# Designing a nanobody against a NIPSNAP domain-containing protein

Target, a NIPSNAP domain-containing protein: MIYELRIYTTIPGRMPNLLSRFENHTLKIWEKHGIKQVGFWNTLVGPDANDLTYMLAWESLADREKKWNAFFSDPEWVEARANSEKDGPINAKVSSSFLTPTKFSAIQ

Starting nanobody, numbered sequentially along its chain: EVQLVESGGGLVQPGRSLTLSCAASGFTFSINDMGWYRQAPGKQRELVAAIGEYNTYYADSVKGRFTISRDNAKNSIYLQMNSLRPEDTALYYCAASIPGTSEQYWGQGTQVTVSS

The two are predicted to dock like this:
């Protein structure tokens, strides 16, 4: 398994909009495409209180490319994203890192 | 109970300035994100400016003319609006959110009218 660590940094005050879109739309659409989440974390203490950190699990980079591209072009997602941003943008920055577990990791 | 009270709206001529204020109570002010939205008649409400602990955001339509600021001692945010245009005419709302939650709080709004 490979893991993708994603950090969304929202525009101040837009975290509720981001969380609502995940809870009400994005997670259901990911299930349709076989995209597996590991977890989602708010920032208790860190570089930016407006960071949402989450992790996805992929069989390979090819698996990620196929499933993510299918998700991103899904009309249901396109509509959900557009609706969530009709009063302004949500995210200031998005980062992504692809990781492999060490042999001592509890998650392999 | 969280309360947000806006003030400072009014009727002004194009090119003039106004300062909006929003007094907040009922939460820990210094850790919350706050912002200004506006809604013109018949239009969608839009985010105008926002302020967090370390950063600010401005909509493209107001960059260079509007400045958001925060006074933690007074539990207030401000919107300095310079070079006002008729298209800035709207009901301006103060909003606040608590990091790590889906909760968002709104004031009742203050009217800004820019007309000759």
């Amino acid at each position: 398994m490979i893991y993708e660590l994603r950090i969304y940094t929202t525009i101040p005050g837009r975290m509720p909009n981001l969380l609502s879109r995940f809870e009400n739309h994005t997670l259901k659409i990911w299930e349709k495409h076989g995209i597996k989440q590991v977890g989602f974390w708010n920032t208790l203490v860190g570089p930016d209180a407006n960071d949402l950190t989450y992790m996805l699990a992929w069989e390979s980079l090819a698996d990620r490319e196929k499933k993510w591209n299918a998700f991103f072009s899904d009309p249901e997602w396109v509509e959900a994203r557009a609706n969530s941003e009709k009063d302004g943008p949500i995210n200031a920055k998005v980062s992504s890192s692809f990781l492999t577990p060490t042999k001592f990791s509890a998650i392999q | 109970e969280v309360q947000l009270v806006e003030s400072g709206g009014g009727l002004v001529q194009p090119g003039r300035s106004l300062t909006l204020s929003c007094a907040a109570s009922g939460f820990t002010f210094s850790i919350n994100d706050m912002g200004w939205y506006r809604q013109a008649p018949g239009k969608q409400r839009e985010l105008v400016a926002a302020i967090g602990e370390y950063n600010t955001y401005y909509a493209d339509s107001v960059k260079g003319r509007f400045t958001i600021s925060r006074d933690n001692a007074k539990n207030s945010i401000y919107l300095q609006m310079n070079s006002l245009r008729p298209e800035d005419t709207a009901l301006y709302y103060c909003a606040a959110s608590i990091p790590g939650t889906s909760e968002q709080y709104w004031g009742q709004g203050t009217q800004v009218t820019v007309s000759s």

All structures and outcomes here are computed predictions, untested by experiment.

1. The first candidate combined p.Ile51Gln and p.Tyr54His in CDR2 with p.Gly100Thr in CDR3. Ile51 had grazed target Pro12, Tyr54 had no lasting contact, and the Gly100 backbone had hydrogen-bonded to target Asn42. This form was predicted to perform better than the starting design, and all three substitutions were kept. His54 hydrogen-bonded to the backbone of target Pro47 and lay against Asp48, while Thr100 only brushed target Asn42 and Thr43. Binder Pro99 gained contact with target Asn50, and binder Ser97 lost its packing against target Pro16. The histidine may have helped, but its effect was not isolated.

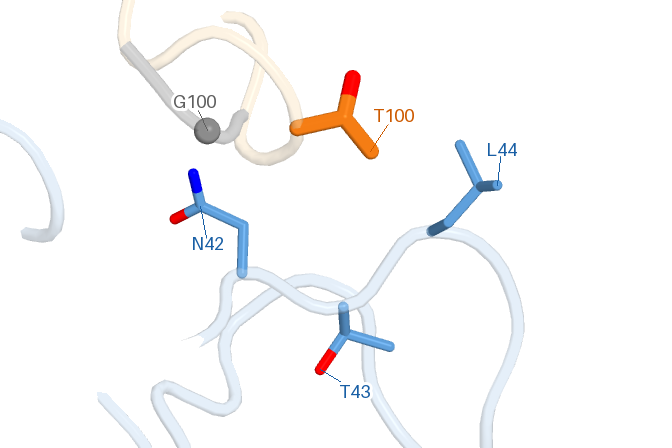
The p.Gly100Thr substitution beside target Asn42, Thr43 and Leu44, with the old residue gray, the new one orange and the target blue. The close-ups each come from a single predicted structure, whose polar contacts are dashed; the discussion ignores those that don't recur across predictions.

2. Next came p.Asp33Asn in CDR1 and p.Pro99Leu in CDR3. Asp33 had rested on target Pro12 and Gly13, hydrogen-bonding to the Gly13 backbone and Asn50, while Pro99 had met target Ala49 and Asn50. The pair left the nanobody a weaker predicted binder. Asn33 lost the backbone bond, and Leu99 retained only target Ala49. Asparagine replaces an acceptor oxygen with a donor group, which could explain the missing bond.

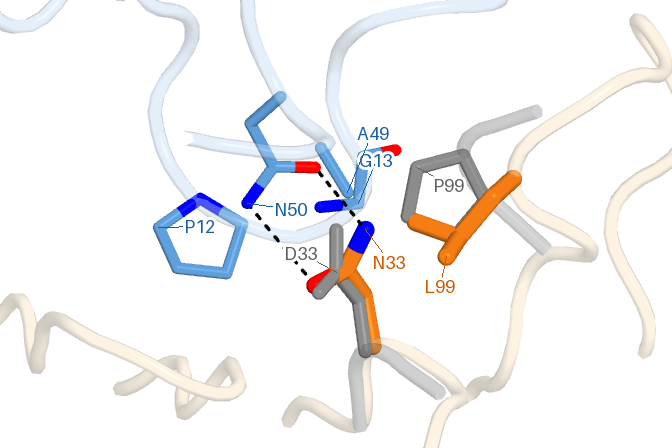
The p.Asp33Asn and p.Pro99Leu substitutions with target Pro12, Gly13, Ala49 and Asn50.

3. This candidate paired p.Tyr57Met in CDR2 with p.Ser102Leu in CDR3. Tyr57 had leaned on target Ile11 and Pro89, and Ser102 on target Pro16. The model estimated that binding was greatly diminished. It could not place the binder reliably, so there were no contacts to interpret, though a flexible methionine may be a poor stand-in for a flat ring.

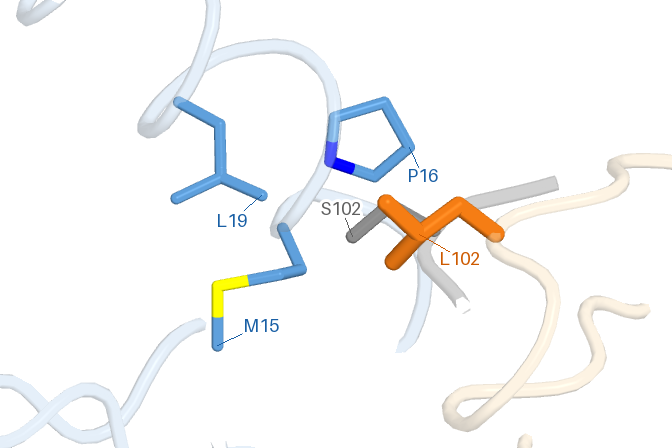
The p.Ser102Leu substitution near target Met15, Pro16 and Leu19.

4. Both p.Ser97Val and p.Ser102Asp fell in CDR3, where Ser97 had skimmed target Gly13 and Ser102 had rested on target Pro16. The predicted performance was far worse than that of the best design so far. No dependable complex emerged. A charge beside a nonpolar stretch of target helix might be costly, as might a branched side chain at position 97.

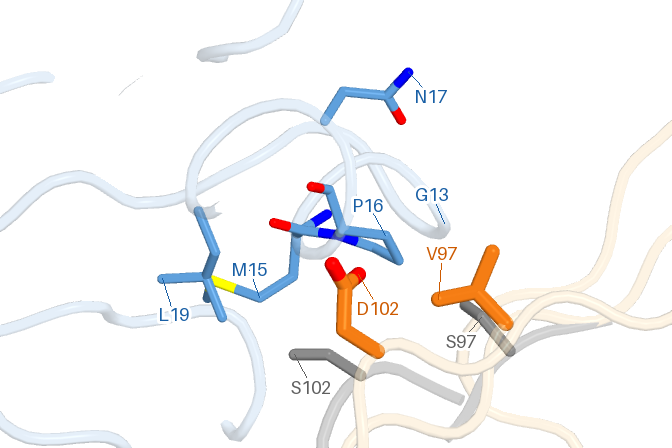
The p.Ser102Asp and p.Ser97Val substitutions, overlaid on the earlier pose, near target Gly13, Met15, Pro16 and Leu19.

5. Here p.Tyr57His accompanied p.Gln104Tyr in CDR3. Tyr57 had covered target Ile11 and Pro89, and Gln104 had sat against target Pro16. These substitutions made the nanobody a much weaker binder in the prediction. Its position on the target was uncertain. Histidine's smaller, more polar ring may suit that hydrophobic patch poorly, although the bulkier Tyr104 could also be responsible.

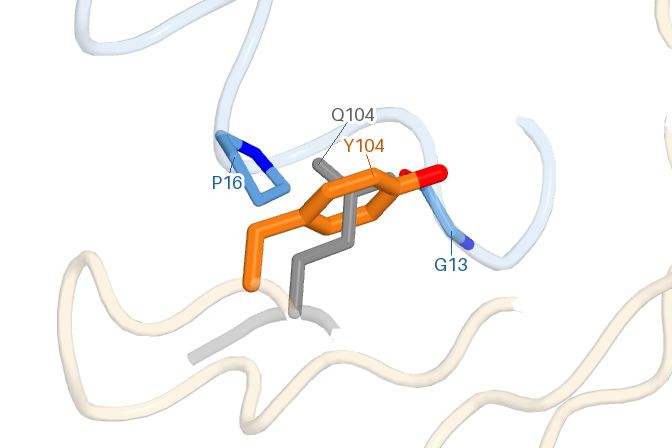
The p.Gln104Tyr substitution beside target Gly13 and Pro16.

6. The substitutions p.Gly52Asp and p.Pro99Asp put acids into CDR2 and CDR3. Gly52 had lightly touched target Pro12, and Pro99 had lain against target Ala49 and Asn50. Estimated binding fell sharply. With no trustworthy arrangement to inspect, the cause remained open. Replacing glycine and proline can reshape loops, and target Asp48 might repel an added negative charge.

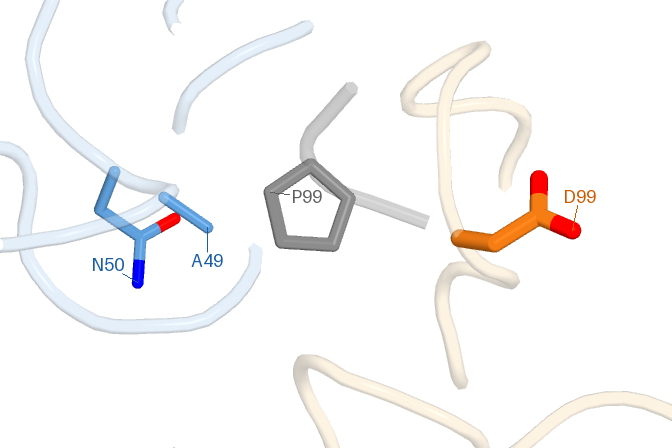
The p.Pro99Asp substitution, overlaid on the earlier pose, with target Ala49 and Asn50.

7. This candidate carried p.Gln51Tyr, p.Ser97Thr and p.Gln104Met. Gln51 and Ser97 had brushed target Pro12 and Gly13, respectively, while Gln104 had pressed against target Pro16. It performed far worse in the model than the best design so far. The complex was too uncertain to read, and the loss could not be assigned to any one substitution.

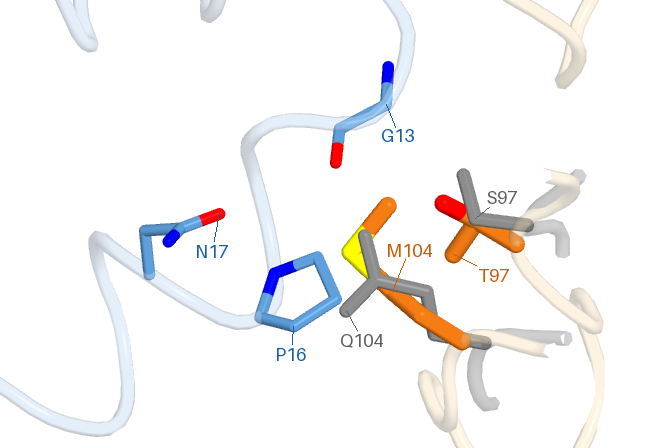
The p.Gln104Met and p.Ser97Thr substitutions, overlaid on the earlier pose, near target Gly13, Pro16 and Asn17.

8. Next, p.His54Tyr was joined by p.Ser102Ala. His54 had bonded to the target's Pro47 backbone and contacted Asp48, and Ser102 had met target Pro16. The result was predicted to be about as good a binder, and was not adopted. Tyr54 only grazed the histidine's partners, while Ala102 preserved the proline contact. Apparently neither the histidine's bond nor the serine's hydroxyl was essential, unless the two changes offset each other.

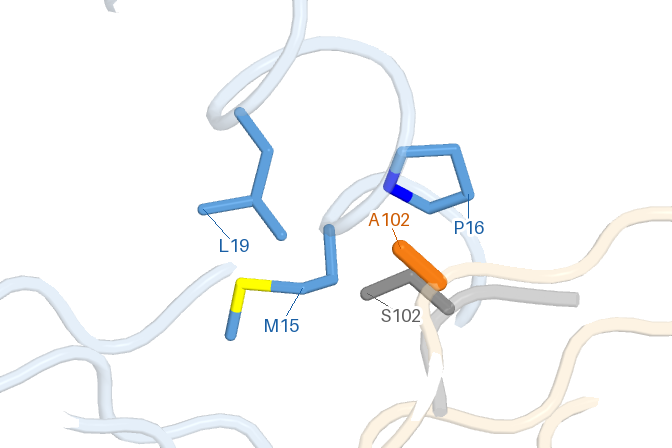
The p.Ser102Ala substitution with target Met15, Pro16 and Leu19.

9. The pair p.Asp33Thr and p.His54Ile replaced residues that had formed hydrogen bonds, Asp33 with target Gly13 and Asn50, and His54 with target Pro47. The model estimated a large drop in binding. It found no convincing placement for the nanobody. Since candidate 8 had tolerated losing the histidine, removal of the aspartate seemed the likelier cause, though isoleucine could have brought its own penalty.

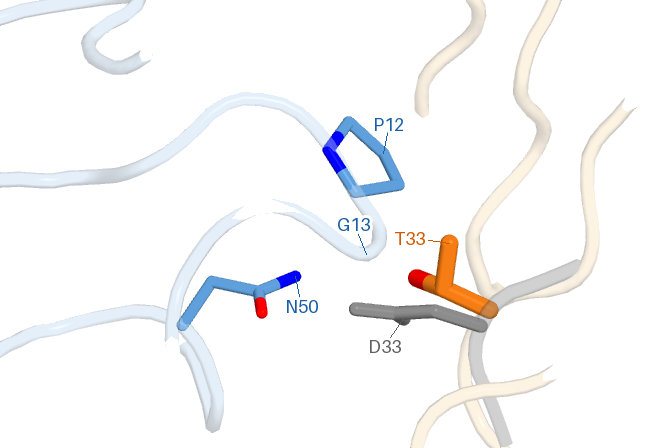
The p.Asp33Thr substitution, overlaid on the earlier pose, beside target Pro12, Gly13 and Asn50.

10. This candidate combined p.Tyr57Phe and p.Ser97Thr. Tyr57 had rested on target Ile11 and Pro89, while Ser97 had scarcely reached target Gly13. It was predicted to outperform the best design so far, and both substitutions were carried forward. Phe57 kept the ring's contacts, and Thr97 settled against target Gly13 and Pro16, although binder Gln104 lost its packing on that proline. Dropping a hydroxyl may suit the nonpolar patch, and threonine's extra methyl may fill a small gap.

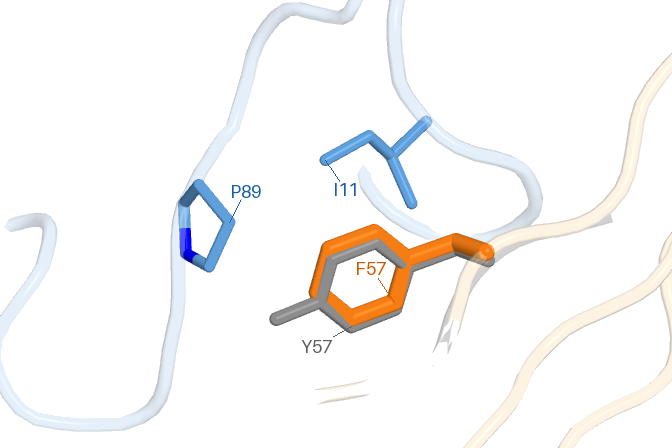
The p.Tyr57Phe substitution with target Ile11 and Pro89.

11. Then came p.His54Glu and p.Phe57Tyr. His54 had engaged target Pro47 and Asp48, and Phe57 had covered target Ile11 and Pro89. Together they yielded a weaker predicted binder. Glu54 made no persistent contact, while Tyr57 kept the same partners. Repulsion between the glutamate and target Asp48 was plausible, but the restored hydroxyl may also have mattered.

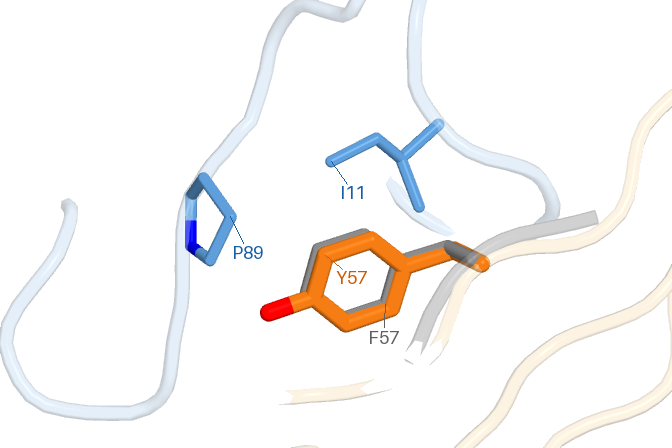
The p.Phe57Tyr substitution beside target Ile11 and Pro89.

12. The substitutions p.His54Tyr and p.Pro99Arg faced the same target loop, where His54 had contacted target Pro47 and Asp48, and Pro99 target Ala49 and Asn50. Computed binding was greatly diminished. Tyr54 had no stable partner and Arg99 kept only target Ala49, although binder Thr97 gained a hydrogen bond to the target's Gly13 backbone. Given candidate 8, suspicion fell mainly on exchanging a rigid proline for a long, charged residue.

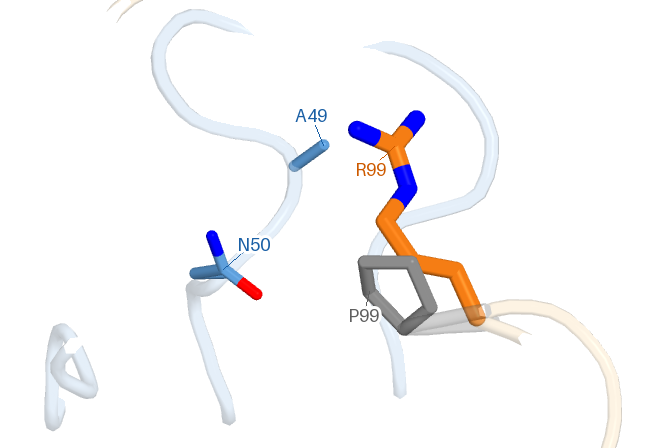
The p.Pro99Arg substitution near target Ala49 and Asn50.

13. This candidate brought together p.Phe57Tyr, p.Thr97Asn and p.Pro99Asn. The old residues had packed, respectively, against the target's Ile11 and Pro89, Gly13 and Pro16, and Ala49 and Asn50. Its predicted performance was worse than that of the best design so far. Tyr57 held its contacts, but Asn97 only skimmed its partners and Asn99 had none that lasted. Looser CDR3 packing probably contributed.

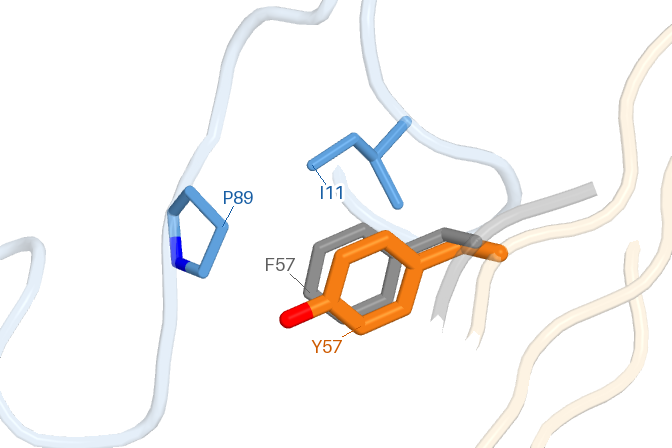
The p.Phe57Tyr substitution shown with target Ile11 and Pro89.

14. Next were p.Thr100His and p.Ser102Trp in CDR3. Thr100 had brushed target Asn42 and Thr43, and Ser102 had sat against target Pro16. The pair left the nanobody a stronger predicted binder, and both were retained. Trp102 spread across target Met15, Pro16 and Leu19, whereas His100 just reached target Leu44. A broad indole ring covering a hydrophobic helix face was a natural explanation, though the substitutions were not tested separately.

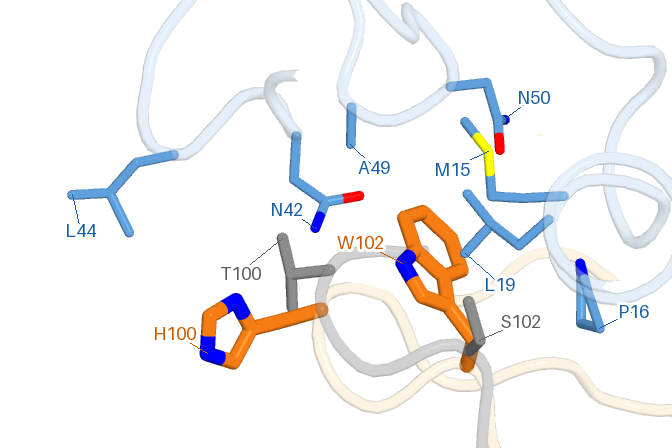
The p.Ser102Trp and p.Thr100His substitutions with target Met15, Pro16, Leu19, Asn42 and Leu44.

15. Here p.His54Tyr and p.Trp102Ser restored two starting residues. His54 had engaged target Pro47 and Asp48, and Trp102 had covered target Met15, Pro16 and Leu19. The model estimated that binding dropped steeply. Tyr54 made only glancing contacts, and Ser102 kept just target Pro16. Binder Tyr37 lost its hydrogen bond to target Arg14, while binder Pro99 regained target Ala49. Because Tyr54 had been tolerated in candidate 8, losing the tryptophan probably mattered more.

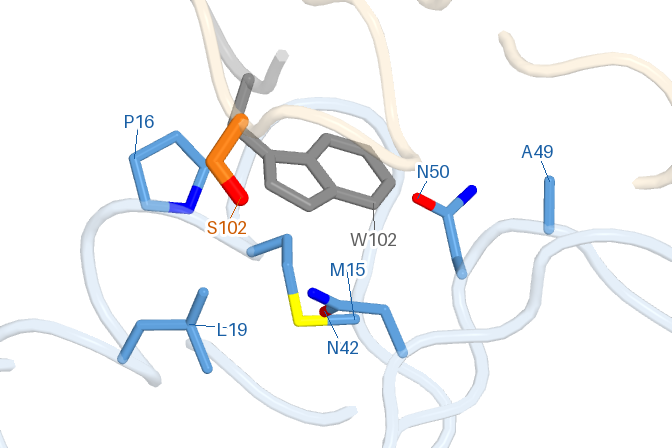
The p.Trp102Ser substitution near target residues including Met15, Pro16 and Leu19.

16. Both p.Ala50Leu and p.Phe57Glu lay in CDR2. Ala50 had rested against target Pro12, and Phe57 against target Ile11 and Pro89. This form was predicted to perform far worse than the best design so far. No reliable binding geometry was found. Leucine may have crowded the target loop, and glutamate would put a charge against a hydrophobic surface.

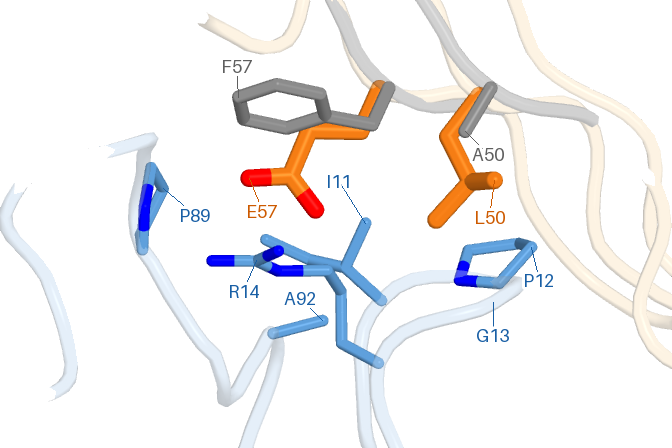
The p.Ala50Leu and p.Phe57Glu substitutions, overlaid on the earlier pose, near target Ile11, Pro12 and Pro89.

17. This candidate paired p.Ala50Thr with p.Thr97Ser. Ala50 had contacted target Pro12, and Thr97 had fitted against target Gly13 and Pro16. The changes made for a weaker binder in the model. Thr50 kept its packing and added a hydrogen bond to the target's Pro12 backbone, but Ser97 only grazed its partners. The new bond apparently did not repay the lost methyl at position 97 or the added bulk at 50.

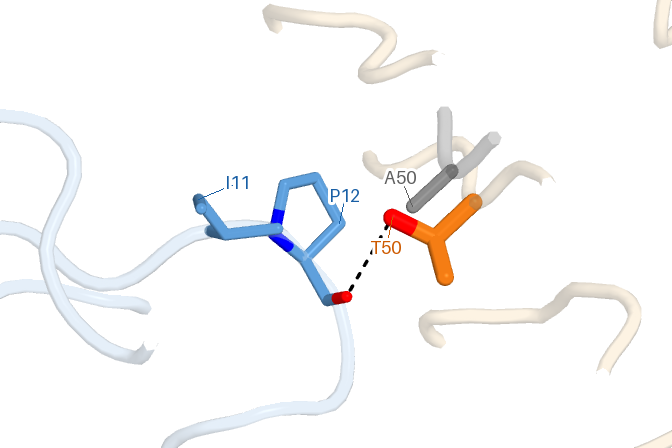
The p.Ala50Thr substitution beside target Ile11 and Pro12.

18. The substitution p.Asp33Asn was combined with p.Thr97Ser. Asp33 had lain on target Pro12 and bonded to the Gly13 backbone and Asn50, while Thr97 had packed against target Gly13 and Pro16. Estimated binding was sharply reduced. Asn33 again lost the backbone bond, and Ser97 again made only faint contact. The two losses, both around target Gly13, may have compounded each other.

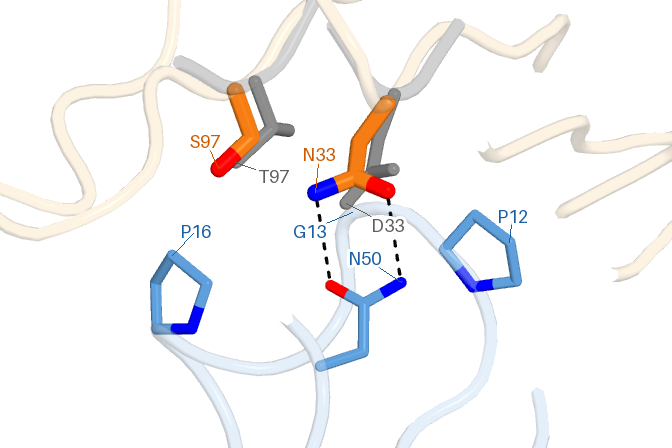
The p.Asp33Asn and p.Thr97Ser substitutions with target Pro12, Gly13, Pro16 and Asn50.

The best design overall was candidate 14, with a confidently modelled interface and far better predicted binding than the start. It carried p.Ile51Gln, p.Tyr54His, p.Tyr57Phe, p.Ser97Thr, p.Gly100His and p.Ser102Trp.

Its sequence: EVQLVESGGGLVQPGRSLTLSCAASGFTFSINDMGWYRQAPGKQRELVAAQGEHNTFYADSVKGRFTISRDNAKNSIYLQMNSLRPEDTALYYCAATIPHTWEQYWGQGTQVTVSS

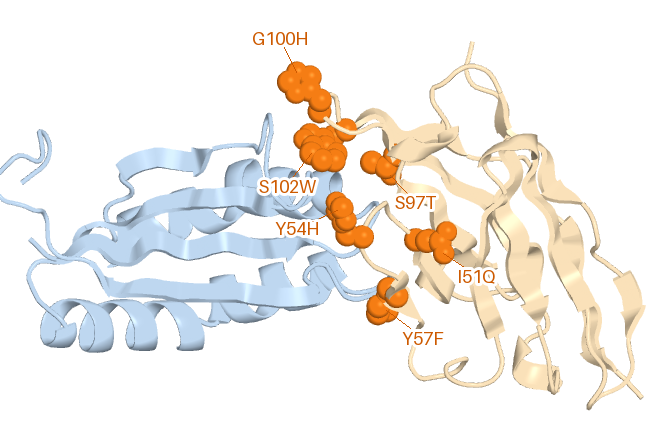
The final complex, with the target pale blue, the binder pale orange and side chains that differ from the start as orange spheres.

Against this target, the predictions favored aromatic side chains on two hydrophobic patches: binder Trp102 on the target's Met15, Pro16 and Leu19, and binder Phe57 on its Ile11 and Pro89. Around target Pro12 and Gly13, they favored compact binder residues, namely a small Ala50, a methyl-bearing Thr97, and Asp33 to hydrogen-bond with the target's Gly13 backbone and Asn50. Binder Pro99 and His54 suited the target loop from Pro47 to Asn50, though the evidence for histidine was weaker.

Several unchanged binder residues completed the modelled interface. In the framework, Tyr37 bonded to target Arg14, Leu47 packed against that arginine and shared a backbone hydrogen bond with target Asp87, and Gln44 met target Lys86. In the loops, Asn55 rested on target Pro12, and Gln104 engaged target Gly13 and Pro16.

The predictions argued against replacing binder Asp33 or Pro99, enlarging Ala50, shrinking Thr97 or Trp102, and putting acids beside the hydrophobic patches or target Asp48. Every candidate changed several residues, so each of these preferences remains an inference from combined substitutions.